The target was a CENP-V/GFA domain-containing protein from Alphaproteobacteria.

Target sequence: MEHRGGCHCGNLRVKLRLTRPPGDNPLRSCSCSFCRAHATRTLSDPGGLFEVWAEDWSLVEHYRFGSQTADFLICRRCGVYVGAVCETPSGLRAVVNTKALDDREAFSQGPTRRDHEGETTEARLARRGANWMPAVLHRAD

Starting antibody Fv: VH: QVQLVQSGAEVKKPGASVKVSCKAFGYTFTKKSIHWVRQAPGQGLEWVGWIYPKYGITNYAQKFQGRVTMTRDTSISTAYMELSRLRSDDTAVYYCARLSQQLGALSIWGQGTMVTVSS VL: DIQMTQSPSSVSASVGDRVTIACRASESKGRNLNWYQQRPGKAPQLLIYAADLLQSGVPSRFSGSGSGTDFTLTINSLQPEDFATYYCQQYFKNRSTFGGGTKLEIK

The site spanned the target loops Pro46 to Gly48 and Thr88 to Gly91, strand residues including Arg17 and Glu87, and a helical surface around Glu122. Numbering is sequential along each chain; binder residues carry VH or VL, and all others belong to the target. The structures were modelled, so every binding effect drawn from them is a prediction, not a measurement.

## Variant 1: VH Ile57

Methionine in place of VH Ile57 left the Fv a stronger predicted binder. Isoleucine had rested against Glu122, while methionine also reached Pro89 and Ala126. The longer, flexible side chain probably helped by spanning loop and helix. This variant became the parent sequence, the reference for the next change.

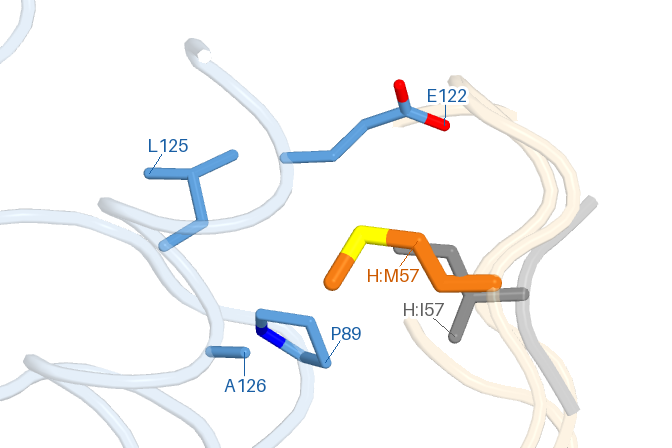
Methionine (orange) in place of VH Ile57 (gray), with target Pro89, Glu122, Leu125 and Ala126 (blue). Only one of the repeated predictions is pictured each time, with dashes for its possible hydrogen bonds; only those that persist from model to model count as bonds in the text.

## Variant 2: VL Tyr49

Looked at serine in place of VL Tyr49. Predicted call: no real effect on binding. This framework tyrosine had only grazed Val136, so there was probably little to lose. Serine made no lasting contact, while VL Leu53 picked up Leu49. The parent sequence stayed.

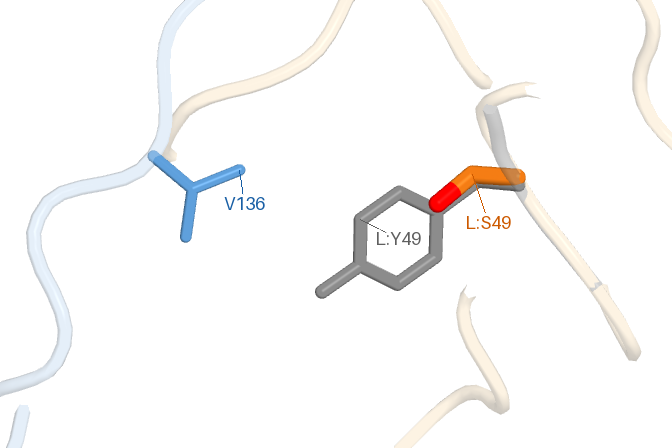
Serine in place of VL Tyr49, with target Val136.

## Variant 3: VH Ser33

With asparagine in place of VH Ser33, the complex was predicted to form far less readily. Serine had hydrogen-bonded to the Pro89 backbone. The variant could not be placed reliably on the target, so crowding by the larger amide remained only a plausible explanation. Serine was retained.

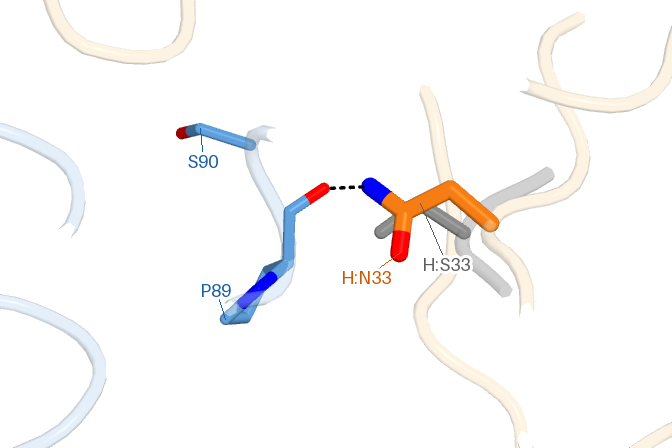
Asparagine in place of VH Ser33, with target Pro89 and Ser90.

## Variant 4: VL Arg31

The Fv bearing tyrosine in place of VL Arg31 outperformed the parent sequence in predicted binding. Arginine had held a positive charge close to the target's Arg17. Tyrosine still lay against Arg17, kept the backbone hydrogen bond with Gly47 and added contact with Gly48. Trading repulsion for a neutral ring likely explained the gain, and the change was carried forward.

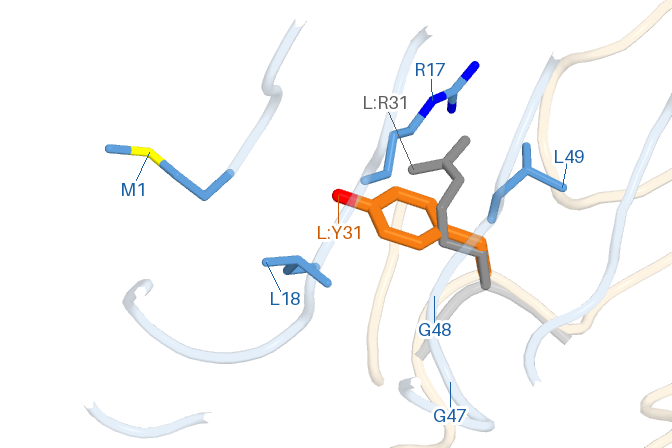
Tyrosine in place of VL Arg31, with target Arg17, Gly47, Gly48 and Leu49.

## Variant 5: VL Tyr49

Binding was computed for phenylalanine in place of VL Tyr49, which neither helped nor hurt appreciably. Either ring merely brushed Val136. Together with the serine variant, this suggested that neither hydroxyl nor ring mattered much. Tyrosine stayed.

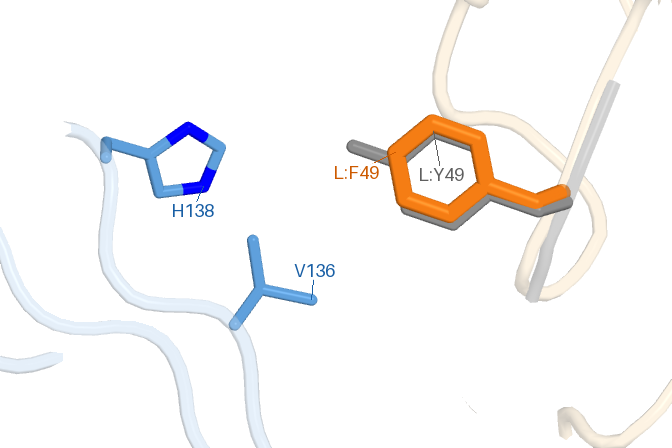
Phenylalanine in place of VL Tyr49, with target Val136 and His138.

## Variant 6: VH Tyr55

With leucine in place of VH Tyr55, predicted affinity was about the same. Tyrosine had covered Thr121, Glu122 and Leu125; leucine met only Glu122, and VH Met57 lost Ala126. Broad coverage of this helix seemed dispensable. The change was not kept.

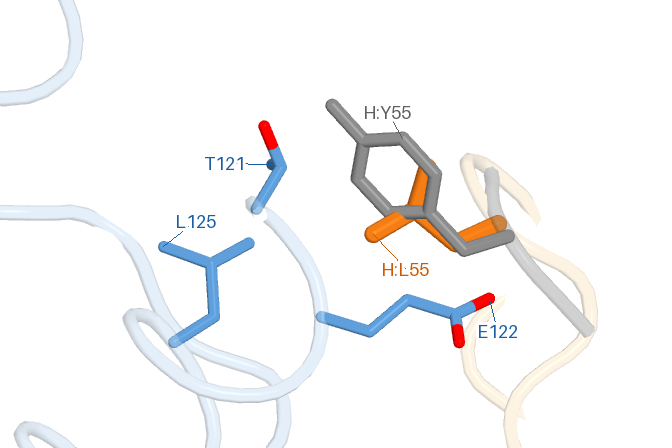
Leucine in place of VH Tyr55, with target Thr121, Glu122 and Leu125.

## Variant 7: VH Leu99

Serine in place of VH Leu99 left a roughly equal predicted binder. Leucine had leaned on Ser90 and Gly91, whereas serine had no persistent partner, suggesting that this packing contributed little. The parent sequence stood.

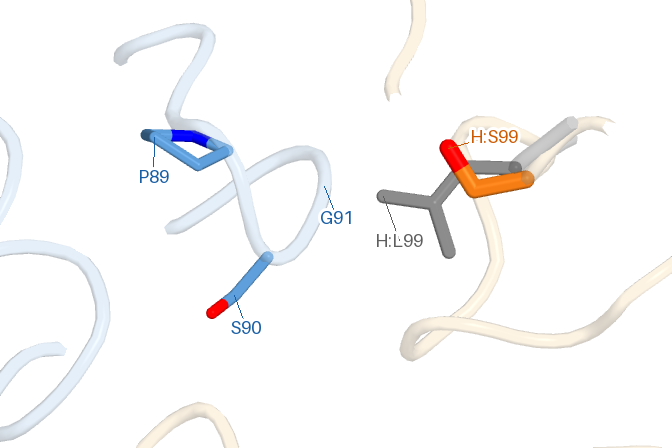
Serine in place of VH Leu99, with target Pro89, Ser90 and Gly91.

## Variant 8: VH Tyr55

Looked at arginine in place of VH Tyr55. Predicted call: binding essentially unchanged. Arginine kept Thr121 and Glu122, formed a salt bridge with the latter and gave up Leu125. Hydrogen bonds also appeared from VH Gln102 to the Leu137 backbone and from VL Lys93 to Asn131. These polar gains may only have repaid the cost of displacing water. Tyrosine was retained.

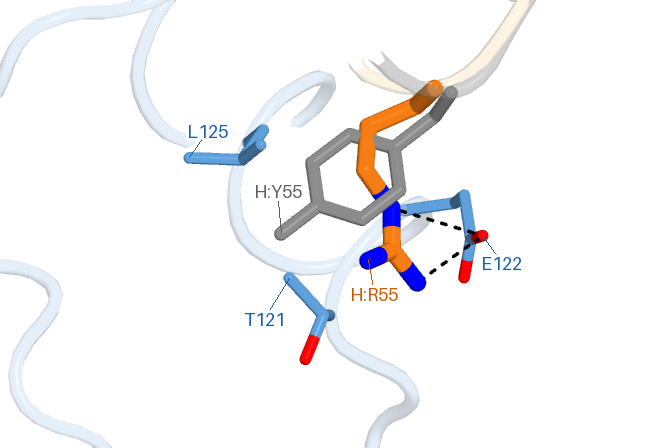
Arginine in place of VH Tyr55, with target Thr121, Glu122 and Leu125.

## Variant 9: VH Ser100

With asparagine in place of VH Ser100, the complex was expected to form about as readily. Neither residue engaged the target consistently, which fitted the outcome. The change was set aside.

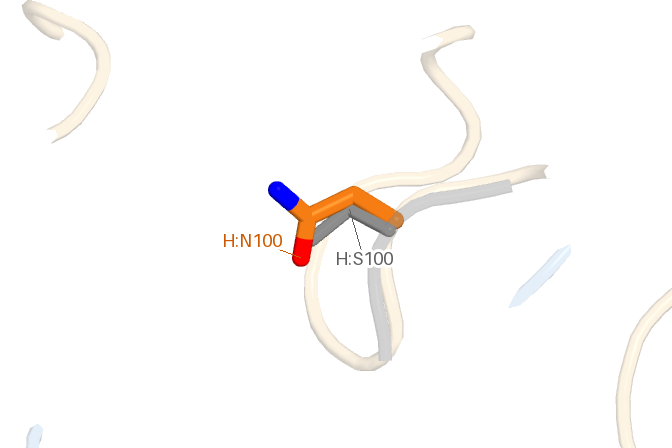
Asparagine in place of VH Ser100, with no target residue near enough to draw.

## Variant 10: VH Gln101

The Fv bearing asparagine in place of VH Gln101 was predicted to perform like the parent sequence. Glutamine had no stable contact in this comparison, and the shorter amide only skimmed Leu92 and Ala135. Glutamine stayed.

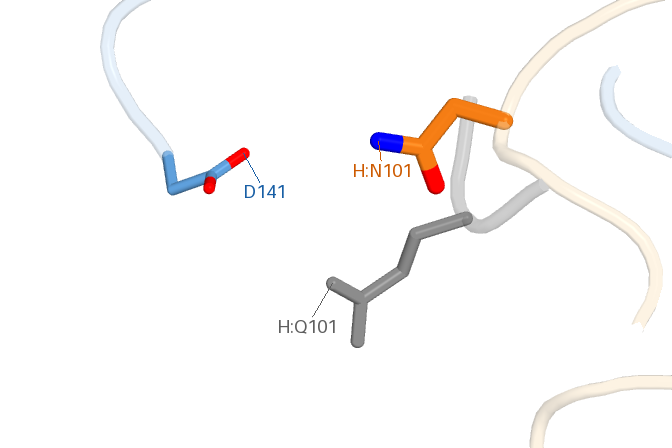
Asparagine in place of VH Gln101, with target Asp141.

## Variant 11: VL Lys29

Binding was modelled for valine in place of VL Lys29, which helped. Both residues only grazed Gly47, so direct contacts did not explain the gain. Elsewhere, VL Phe92 gained Gly47 and VL Lys93 gained Pro46, while VL Tyr91 lost its packing and hydrogen bond with Ser90. Valine may have altered how the VL loops settled. It joined the parent sequence.

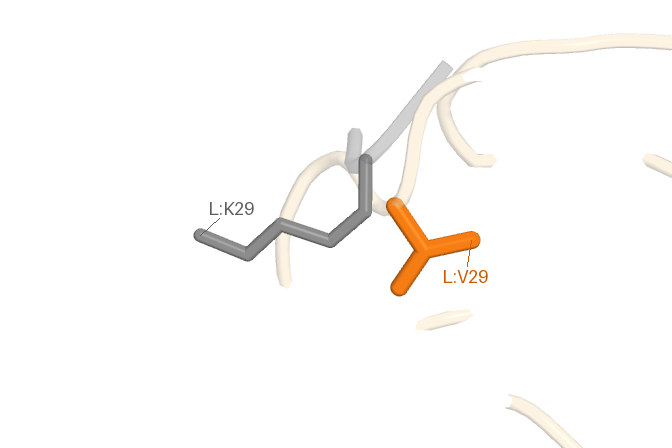
Valine in place of VL Lys29, with no target residue near enough to draw.

## Variant 12: VL Asp52

With leucine in place of VL Asp52, computed affinity stayed about level. A salt bridge with Arg17 gave way to packing against it. VL Tyr31 gained Leu49 and VL Asn32 hydrogen-bonded to Arg93, but VL Phe92 lost Gly47 and VL Lys93 lost Pro46. The exchanges apparently balanced, and aspartate remained.

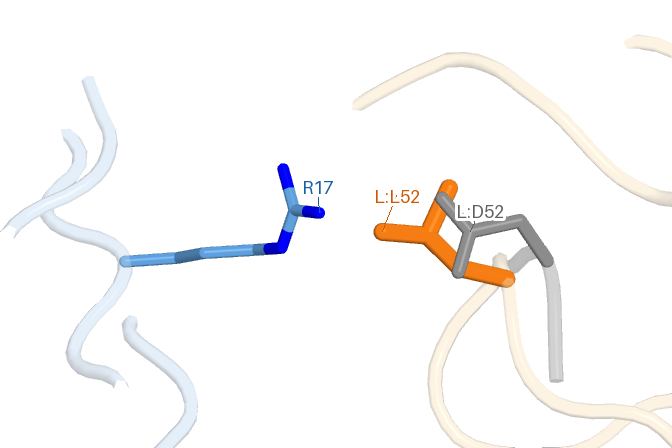
Leucine in place of VL Asp52, with target Arg17.

## Variant 13: VH Lys32

Histidine in place of VH Lys32 made the Fv a stronger predicted binder. Lysine had formed a salt bridge with Glu87; histidine held no lasting contact, but VH Lys31 took over the bridge. VH Tyr52 gained Thr88 and VH Gln101 gained Glu87, while VH Leu103 left Pro134 and Val136, and VL Phe92 left Gly47. The benefit seemed indirect, perhaps a better fit around Glu87. Histidine was carried forward.

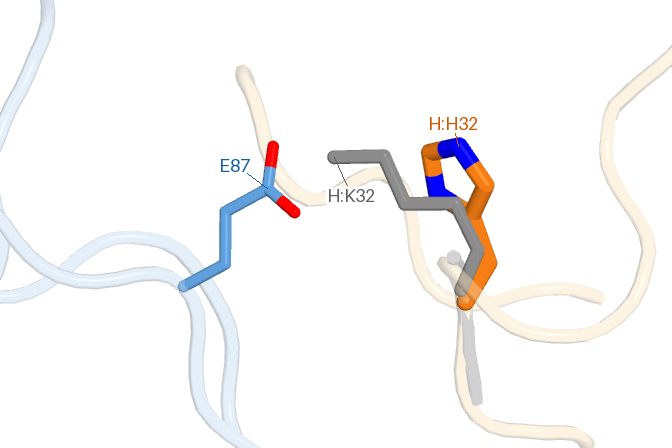
Histidine in place of VH Lys32, with target Glu87.

## Variant 14: VL Phe92

Looked at methionine in place of VL Phe92. Predicted call: little difference in binding. Methionine kept Pro46 and added Gly47, and VL Asn94 hydrogen-bonded to the Ala130 backbone. Possibly offsetting this, VL Tyr31 lost Leu49, VL Asn32 lost Arg93 and VL Lys93 lost Pro46. Phenylalanine stayed.

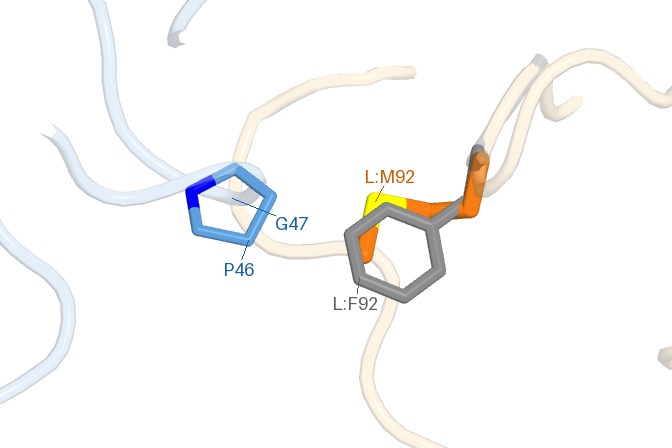
Methionine in place of VL Phe92, with target Pro46 and Gly47.

## Variant 15: VH Leu99

With lysine in place of VH Leu99, the complex was predicted to form far less readily. Contact shifted from Ser90 to Gly91. VH Lys31 lost its Glu87 bridge, and VH Tyr52 and VH Gln101 lost Thr88, although VH Leu103 and VL Phe92 regained earlier contacts. Since serine had been tolerated, the likely problem was a long, charged side chain pressed against the loop. The change was dropped.

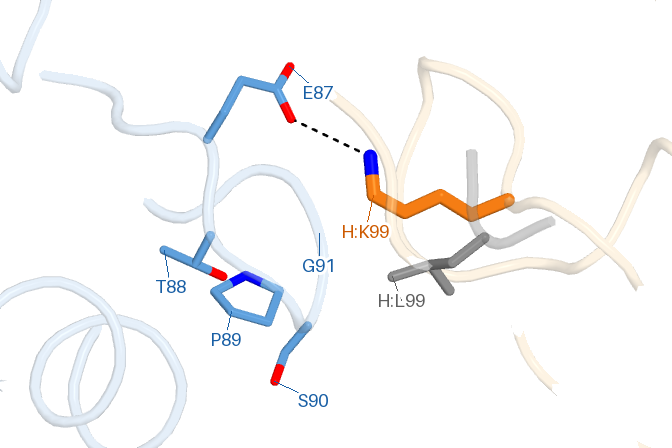
Lysine in place of VH Leu99, with target Glu87 through Gly91.

## Variant 16: VH Tyr52

The Fv bearing aspartate in place of VH Tyr52 underperformed the parent sequence in predicted binding. The ring had covered Thr88 and Pro89; aspartate reached only Pro89. VL Phe92 gained Gly47, but VH Met57 lost Ala126, VL Tyr31 lost Leu49 and VL Asn32 lost Arg93. Reduced packing and a negative charge near Glu87 were plausible causes. Tyrosine was retained.

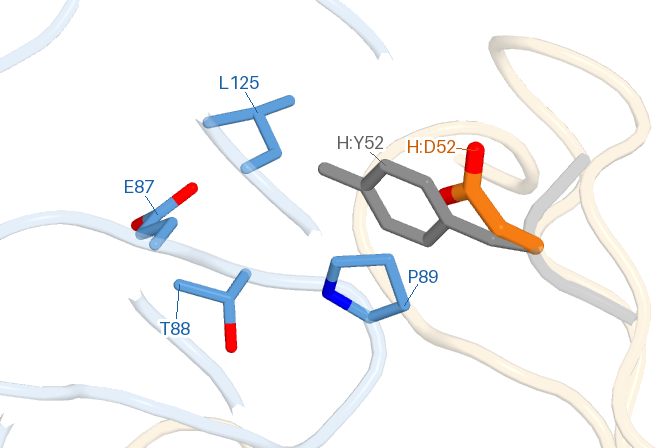
Aspartate in place of VH Tyr52, with target Glu87, Thr88, Pro89 and Leu125.

## Variant 17: VL Lys93

With threonine in place of VL Lys93, predicted affinity was lower. Lysine had lain against Pro46, threonine found no steady partner, and the other contacts shifted as in variant 16. That Pro46 contact had also vanished in variants 12 and 14 without penalty, so its loss alone did not explain the result. Lysine stayed.

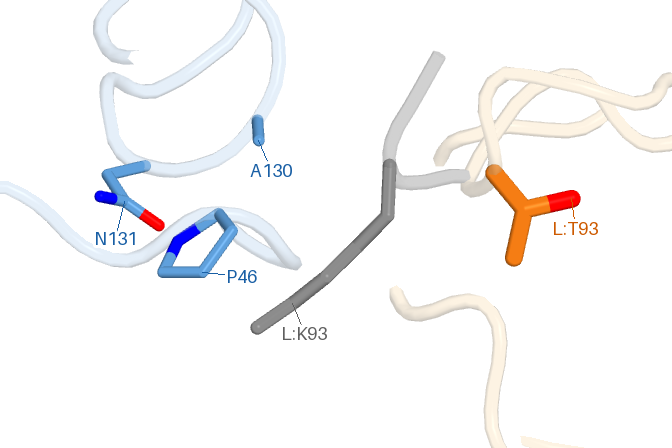
Threonine in place of VL Lys93, with target Pro46, Ala130 and Asn131.

## Final design

The best design combined VH His32, VH Met57, VL Val29 and VL Tyr31, and its predicted binding was far better than that of the starting Fv.

Final sequence: VH: QVQLVQSGAEVKKPGASVKVSCKAFGYTFTKHSIHWVRQAPGQGLEWVGWIYPKYGMTNYAQKFQGRVTMTRDTSISTAYMELSRLRSDDTAVYYCARLSQQLGALSIWGQGTMVTVSS VL: DIQMTQSPSSVSASVGDRVTIACRASESVGYNLNWYQQRPGKAPQLLIYAADLLQSGVPSRFSGSGSGTDFTLTINSLQPEDFATYYCQQYFKNRSTFGGGTKLEIK

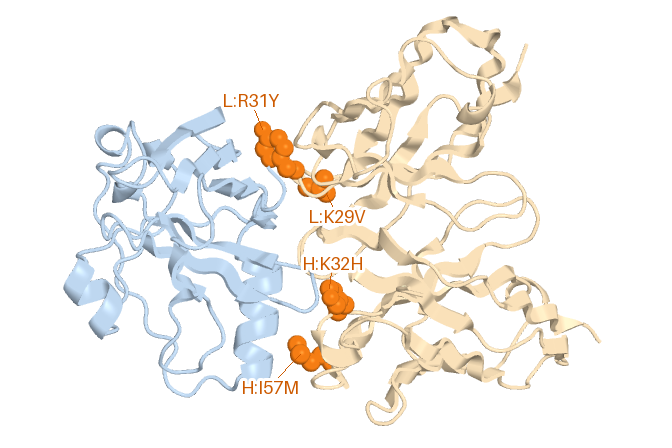
The final complex, with the target pale blue, the binder pale orange and the changed side chains as orange spheres.

Around the target's Pro89 loop, the predictions favored small, hydrogen-bonding VH Ser33, aromatic VH Tyr52 and flexible, nonpolar VH Met57. VH Trp50 also lay against Pro89, though it was never varied. Histidine was preferred at VH 32, with VH Lys31 supplying the charge for Glu87. Around the Pro46 loop, they favored a neutral aromatic at VL 31 beside Arg17 and, for less clear reasons, valine at VL 29 and lysine at VL 93.

VH 55, 100 and 101 and VL 49, 52 and 92 tolerated the changes tried, and an added salt bridge was no guarantee of improvement. The predictions argued against asparagine at VH 33 and lysine at VH 99 most strongly, and also against aspartate at VH 52, threonine at VL 93 and a positive charge facing Arg17.